# Substitutions in a nanobody designed against a Methanosarcinales protein

The target was a polymerase nucleotidyl transferase domain-containing protein from unclassified Methanosarcinales.

Target sequence, possibly a single domain: MGKERSKLIKSLKEFKDIICQKYDIKEVILFGSQVSGTADEESDVDLIVVGDEFKDKSPLKRPFELYLEWTMDYPVDFLCYTPEEFEEKRNEISIVRHAIHEGIAI

Starting nanobody, numbered sequentially along the chain: QVQLVESGGGLVQAGDSLRLSCAASGRILRTVFTAWFRQAPGKEREFVAAILLKYGPLYYADSVRGRFTISKDNAKNTVNLRMNSLKSEDTAIYYCAAKMIVIDEVTGRRVMKEYWGQGTQVTVSS

Folding the sequences together gives this model.
């Protein structure tokens, strides 16, 4: 693990600690170019976030509170699932299954 | 470099409507969301409404749901807050805030930053 990626992961663990204290969130997975080694200076941080916090929220409304808590200057994208949705996606050919195999659990 | 400027505040009577506007200036690559917050004297700043601009979902605090409407005006490139059925408890300084992706002038990299306006006073008299 490179020094730059180690710093990102440390910061993401701090972020996860904050959102888990405030919201009903269970898992955060880093995936995409930051993991595969194709990241350049303009690549977004891609995060899967899993939690019961997202029950009763439409998929488009789910990321808002996470954006409010995001203080890093990395551009970020959130994919937000309930635990039930995450388990369903894990068992399909999907971005979630790929992220579980290739990503880094925070 | 990036500035958010609120307009449209003023003194109105209970039951009246007002429309606030938030205009952004500067070199902005993308706006992630725009939100309105407010702060009454002696109280903490509180969330009022937000719009995520990529897909357009809207968020409202319970205290304003059904009375306030947040929207994007593409012709004027502003985010507006239409406030109907105003009450005295809506009296506050209203702030526009946004998270935006910009170019960092020192590094040349894309970065996500938070910006706040200076605020606009809304006063609702009985």
């Amino acid at each position: 693990m490179g020094k730059e990626r180690s710093k990102l992961i440390k910061s993401l663990k701090e972020f996860k600690d904050i959102i888990c204290q405030k919201y009903d969130i269970k898992e955060v997975i880093l995936f995409g170019s930051q993991v595969s080694g194709t990241a350049d200076e303009e690549s977004d941080v891609d995060l899967i976030v899993v939690g019961d916090e997202f029950k009763d929220k439409s998929p488009l409304k789910r990321p808002f509170e996470l954006y409010l808590e995001w203080t890093m200057d990395y551009p970020v994208d959130f994919l937000c699932y309930t635990p039930e949705e995450f388990e369903e996606k894990r068992n399909e050919i999907s971005i979630v299954r790929h992220a579980i195999h290739e990503g880094i659990a925070i | 470099q990036v500035q958010l400027v609120e307009s449209g505040g003023g003194l109105v009577q209970a039951g009246d409507s007002l429309r606030l506007s938030c205009a952004a200036s500067g070199r902005i690559l993308r706006t992630v969301f725009t939100a309105w917050f407010r702060q009454a004297p002696g109280k903490e700043r509180e969330f009022v409404a937000a719009i995520l601009l990529k897909y357009g979902p809207l968020y409202y605090a319970d205290s304003v749901r059904g009375r306030f409407t947040i929207s994007k005006d593409n012709a004027k490139n502003t985010v507006n807050l239409r406030m109907n059925s105003l009450k005295s408890e809506d009296t506050a300084i209203y702030y526009c805030a946004a998270k935006m992706i910009v170019i960092d002038e020192v590094t040349g990299r894309r970065v996500m930053k938070e910006y706040w306006g200076q605020g606009t006073q809304v006063t609702v008299s009985s």

All structures and binding effects described here were computed rather than measured.

## 1. Y59S and R109Y

In the starting binder, the initial baseline, Y59 (CDR2) rested against target F64, and R109 (CDR3) against target E41. When Y59S and R109Y were introduced, predicted binding was weakened, and the candidate was discarded. No reliable pose emerged. Losing either an aromatic ring beside F64 or a positive charge beside E41 could have been responsible.

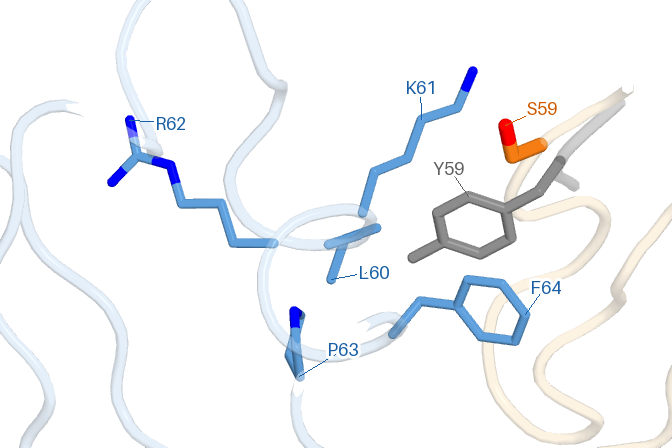
Y59S overlaid on the baseline pose near target L60–F64, with the old side chain gray, the new one orange and target residues blue. Here and below, any dashes link polar atoms that lie close in one sampled model; some don't hold up in repeat predictions, and the text doesn't count them.

## 2. F33S and V111T

Binder F33 (CDR1) contacted target F64, Y67 and L68, while V111 (CDR3) touched target D73. With F33S and V111T, the binder was predicted to grip the target less well, so the baseline stood. Its placement was uncertain. Small, polar serine probably covered the hydrophobic helix poorly, although V111T may also have contributed.

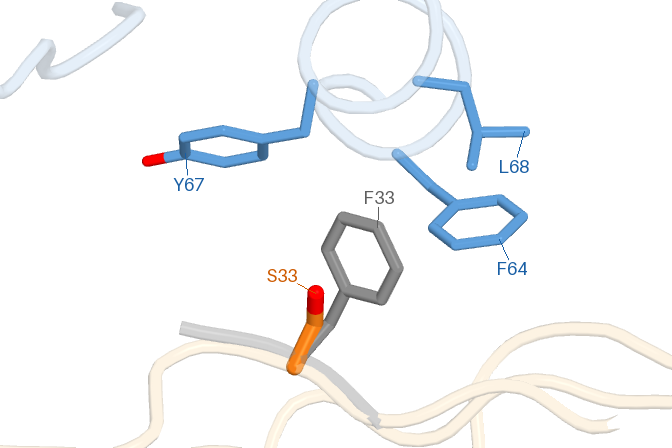
F33S overlaid on the baseline pose, with target F64, Y67 and L68.

## 3. Y55L

Binder Y55 (CDR2) lay against target L60. The Y55L substitution did not appreciably alter predicted affinity and was not kept. Leucine only grazed L60, and binder R110 stopped packing against target E42, suggesting that neither contact contributed much.

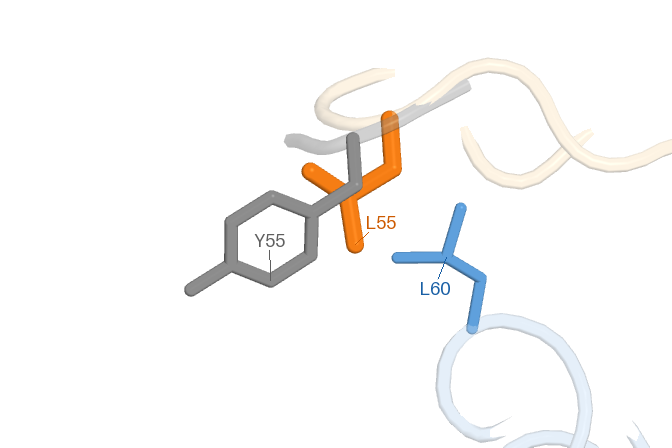
Y55L beside target L60.

## 4. Y55E and R109E

Binder Y55 and R109 touched target L60 and E41, respectively. Introduced into the baseline, Y55E and R109E produced a loss in computed binding and were dropped. The complex could not be modelled reliably. Glutamate may have been a poor neighbor for nonpolar L60, been repelled by E41, or both.

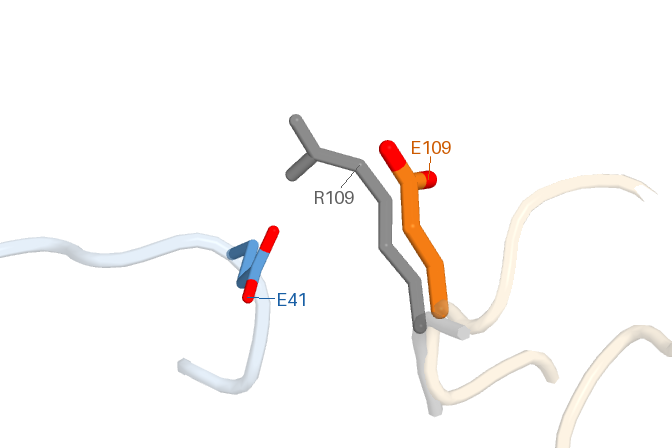
R109E superimposed on the baseline pose beside target E41.

## 5. R30E

Binder R30 (CDR1) made only glancing contact with target D44. For R30E, binding was expected to rise sharply, and this candidate became the baseline. E30 had no persistent partner on the target. The contacts did not explain the gain, particularly as a positive charge had become negative near an aspartate.

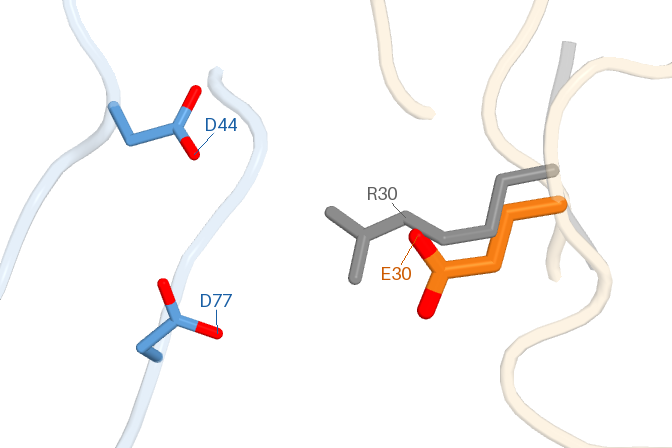
R30E with target D44 and D77.

## 6. L52Y

In the new baseline, binder L52 (CDR2) nestled against target F64 and Y67. In the prediction, L52Y seemed to strongly disfavor complex formation, and leucine was retained. No dependable pose was obtained, but the larger, hydroxyl-bearing ring may not have fitted beside the target's aromatic residues.

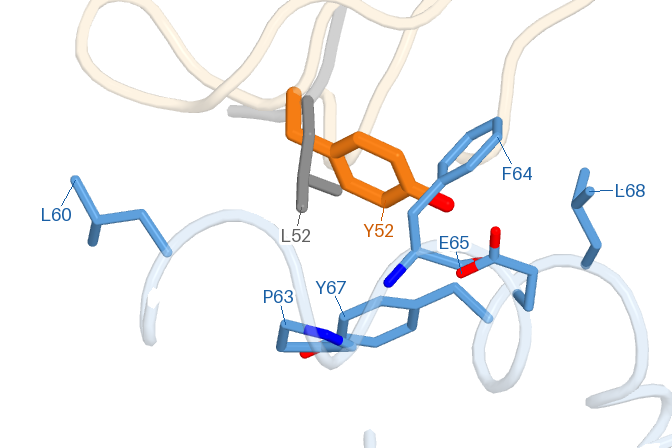
L52Y overlaid on the baseline pose, with target residues including F64, Y67 and L68.

## 7. F33L and A50L

Binder F33 spanned target F64, Y67 and L68, and A50 (CDR2) also met F64. When F33L and A50L were introduced, modelled binding was greatly weakened, and neither was kept. L33 touched only Y67, while L50 reached F64 and L68. The same target residues were thus still contacted, suggesting that the shape of the packing mattered beyond hydrophobicity alone.

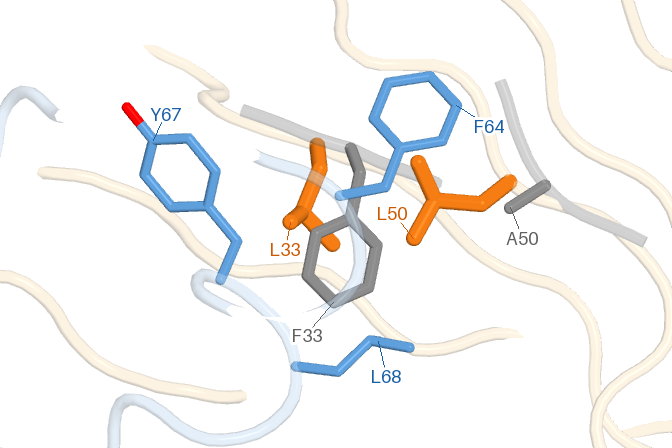
F33L and A50L with target F64, Y67 and L68.

## 8. V32L and K99R

Binder V32 (CDR1) touched target Y67, and K99 (CDR3) hydrogen-bonded to the target backbone at Y67 and W70. With V32L and K99R, the predicted grip was much weaker, leaving the baseline in place. The new contacts were uncertain. Arginine's broad guanidinium group may have failed to reproduce lysine's bonding geometry, or leucine's different branching may have disturbed packing.

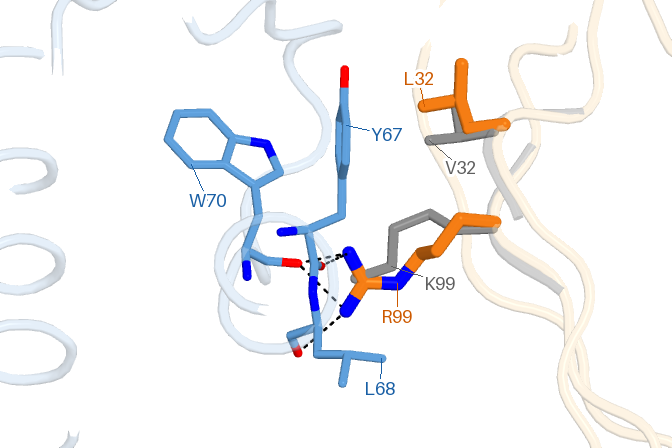
V32L and K99R with target Y67, L68 and W70.

## 9. F33L and K99Q

Binder F33 covered target F64, Y67 and L68, while K99 engaged the nearby target backbone. Together, F33L and K99Q greatly decreased computed affinity and were rejected. Without a trustworthy pose, plausible causes were the missing ring and the exchange of a charged hydrogen-bond donor for a shorter, neutral one.

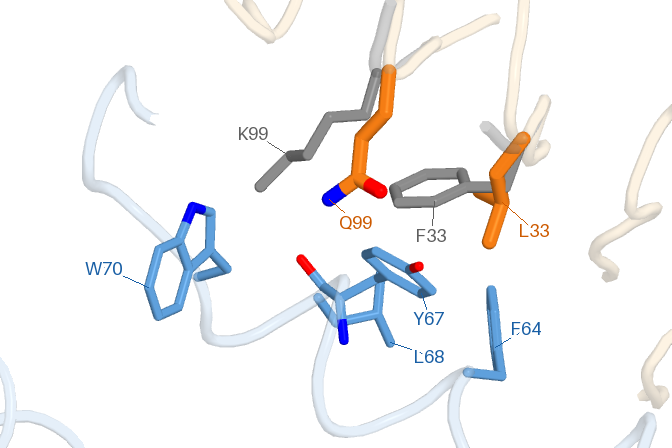
F33L and K99Q superimposed on the baseline pose, with target F64, Y67, L68 and W70.

## 10. F33V and R110L

Binder R110 (CDR3) formed a salt bridge with target D44 and leaned on P75, while binder F33 lay on the target's hydrophobic helix. Introduced into the baseline, F33V and R110L produced a large loss in predicted binding and were set aside. No convincing pose was found. Leucine could not form the salt bridge, and valine was probably too short to replace the ring, but their effects were not separated.

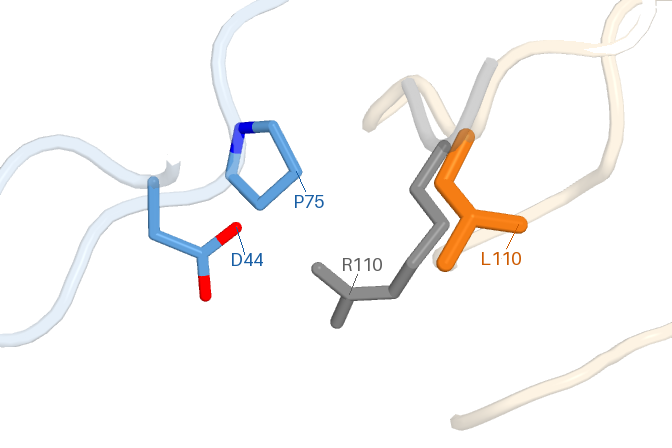
R110L overlaid on the baseline pose, with target D44 and P75.

## 11. A50H and Y59R

Binder A50 and Y59 both contacted target F64, and Y59 also rested on target K61 and hydrogen-bonded to its backbone. For A50H with Y59R, binding was expected to fall steeply, so the baseline was retained. The binding mode was unresolved. Histidine may have crowded F64, and arginine may have been repelled by K61.

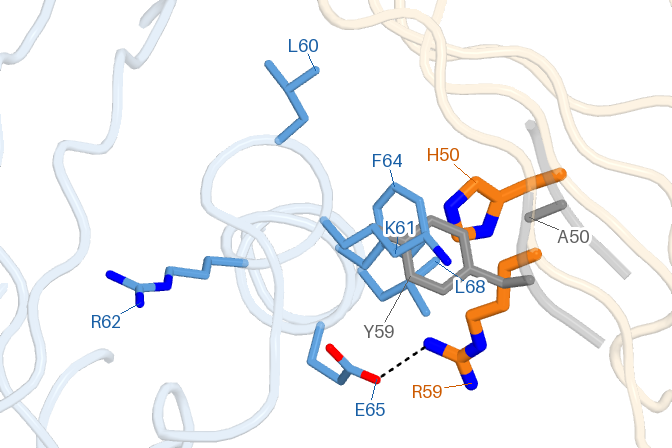
A50H and Y59R with target residues including K61, R62 and F64.

## 12. P57A and K113R

Binder P57 (CDR2) touched target L60, whereas K113 (CDR3) had no lasting target contact. Relative to the baseline, P57A and K113R seemed to favor complex formation in the model, and both were carried forward. A57 reached target K61 as well as L60, while R113 had no consistent partner in this structure. Removing proline's backbone constraint may have let the loop settle, though neither substitution was tested alone.

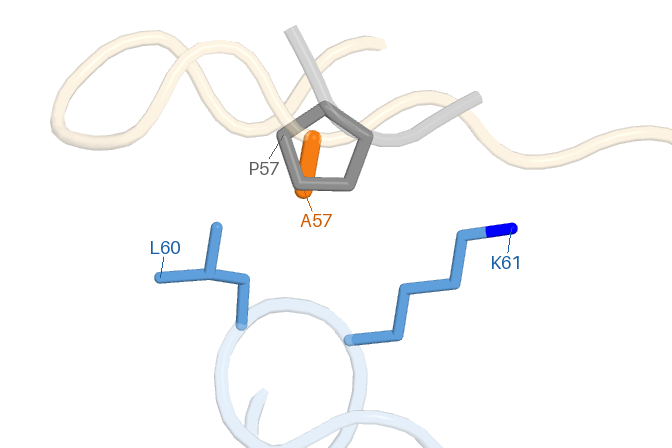
P57A with target L60 and K61.

## 13. V32I and K54R

Binder V32 lay against target Y67, and K54 (CDR2) formed a salt bridge with target D77. When V32I and K54R were introduced, predicted binding improved, and the candidate became the baseline. I32 still touched Y67, R54 traded the salt bridge for hydrogen bonds to Y67 and the backbone of target V76, and binder M112 gained contact with target W70. Arginine's multiple donors, isoleucine's added bulk, or both may have tightened the fit.

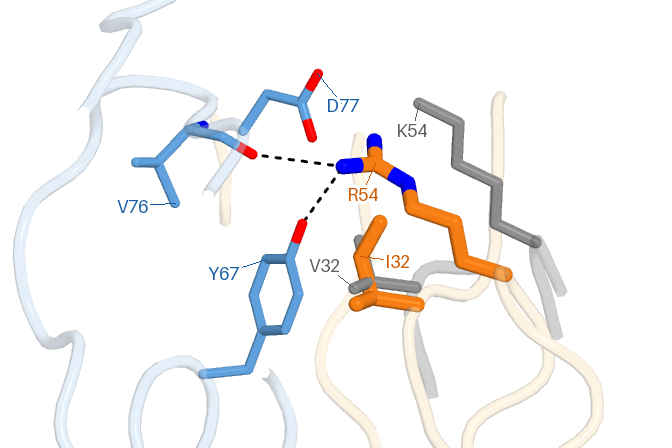
V32I and K54R with target Y67, V76 and D77.

## 14. M100A

Binder M100 (CDR3) made no sustained contact with the target. With M100A, the binder was predicted to grip about as well as before, and the baseline stood. Alanine likewise found no partner, consistent with a side chain that contributed little to the interface.

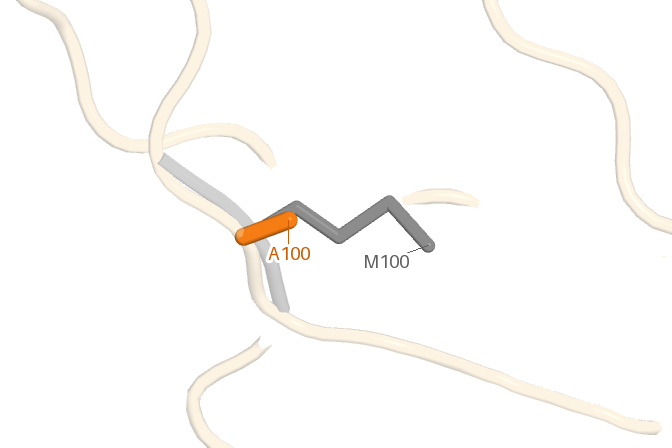
M100A, with no target residue near enough to be drawn.

## 15. R109K

Binder R109 lay against target E41 and formed a salt bridge with it. The R109K substitution left modelled affinity essentially unaltered and was not adopted. Lysine preserved the salt bridge and touched target E42, suggesting that either positive side chain suited this acidic loop.

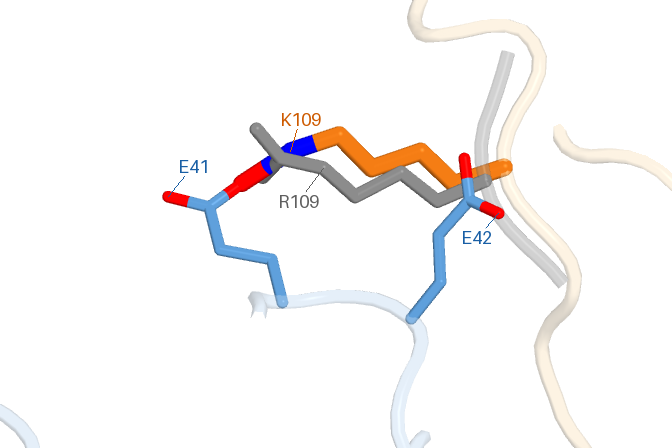
R109K with target E41 and E42.

## 16. R54L and I101E

Binder R54 hydrogen-bonded to target Y67 and the V76 backbone, while I101 (CDR3) only brushed target P75. Introduced into the baseline, R54L and I101E produced a loss in predicted binding and were discarded. L54 had no stable target contact, and E101 still only skimmed P75. Binder L52, Y55 and M112 also lost their packing against target F64, P63 and W70, respectively. The arginine's hydrogen bonds may have steadied the surrounding interface, although a penalty from the new glutamate could not be excluded.

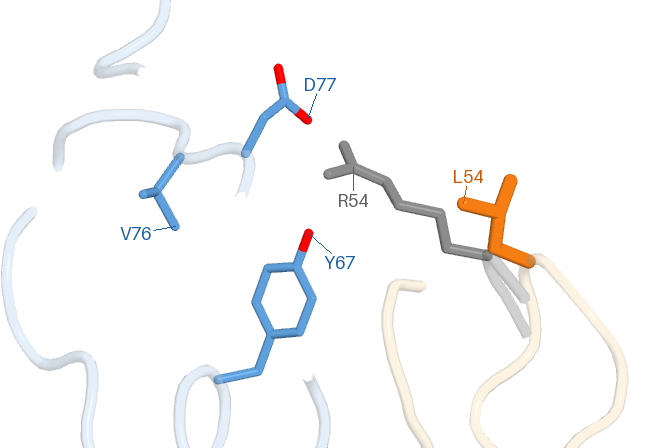
R54L with target Y67, V76 and D77.

## Final design and interface preferences

The best design was candidate 13, carrying R30E, V32I, K54R, P57A and K113R. Its predicted binding was far better than that of the starting nanobody, and its interface was modelled with moderate confidence.

Final sequence: QVQLVESGGGLVQAGDSLRLSCAASGRILETIFTAWFRQAPGKEREFVAAILLRYGALYYADSVRGRFTISKDNAKNTVNLRMNSLKSEDTAIYYCAAKMIVIDEVTGRRVMREYWGQGTQVTVSS

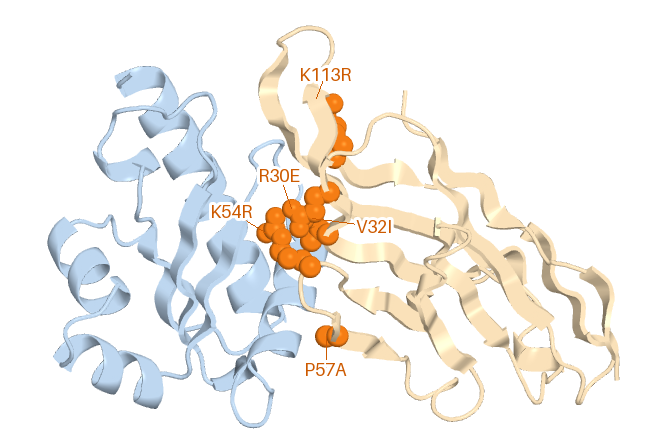
The final complex, with the target pale blue, the binder pale orange and side chains differing from the start as orange spheres.

The predictions favored closely fitted hydrophobic packing over target F64, Y67 and L68. The binder supplied aromatic F33, F47 and Y59, aliphatic I32 and L52, and small A50. Around this patch, binder R54, Y59 and K99 hydrogen-bonded to the target backbone. Binder M112 lay among target Y67, W70, P75 and V76 and paired its backbone with that of target D73.

Positive side chains suited the target's acidic loops: in the final model, binder R109, R110 and R113 formed salt bridges with target E41, D44 and D73, respectively, and lysine served about equally well at 109. Glutamate was nevertheless strongly favored over arginine at binder position 30, for reasons the contacts did not reveal. Y55L and M100A were tolerated.

The clearest substitution to avoid was L52Y. The predictions also disfavored candidates that removed the ring at binder position 33 or 59, enlarged A50, replaced K99, or removed the positive charge at 54, 109 or 110, although each of these changes was tested only alongside another.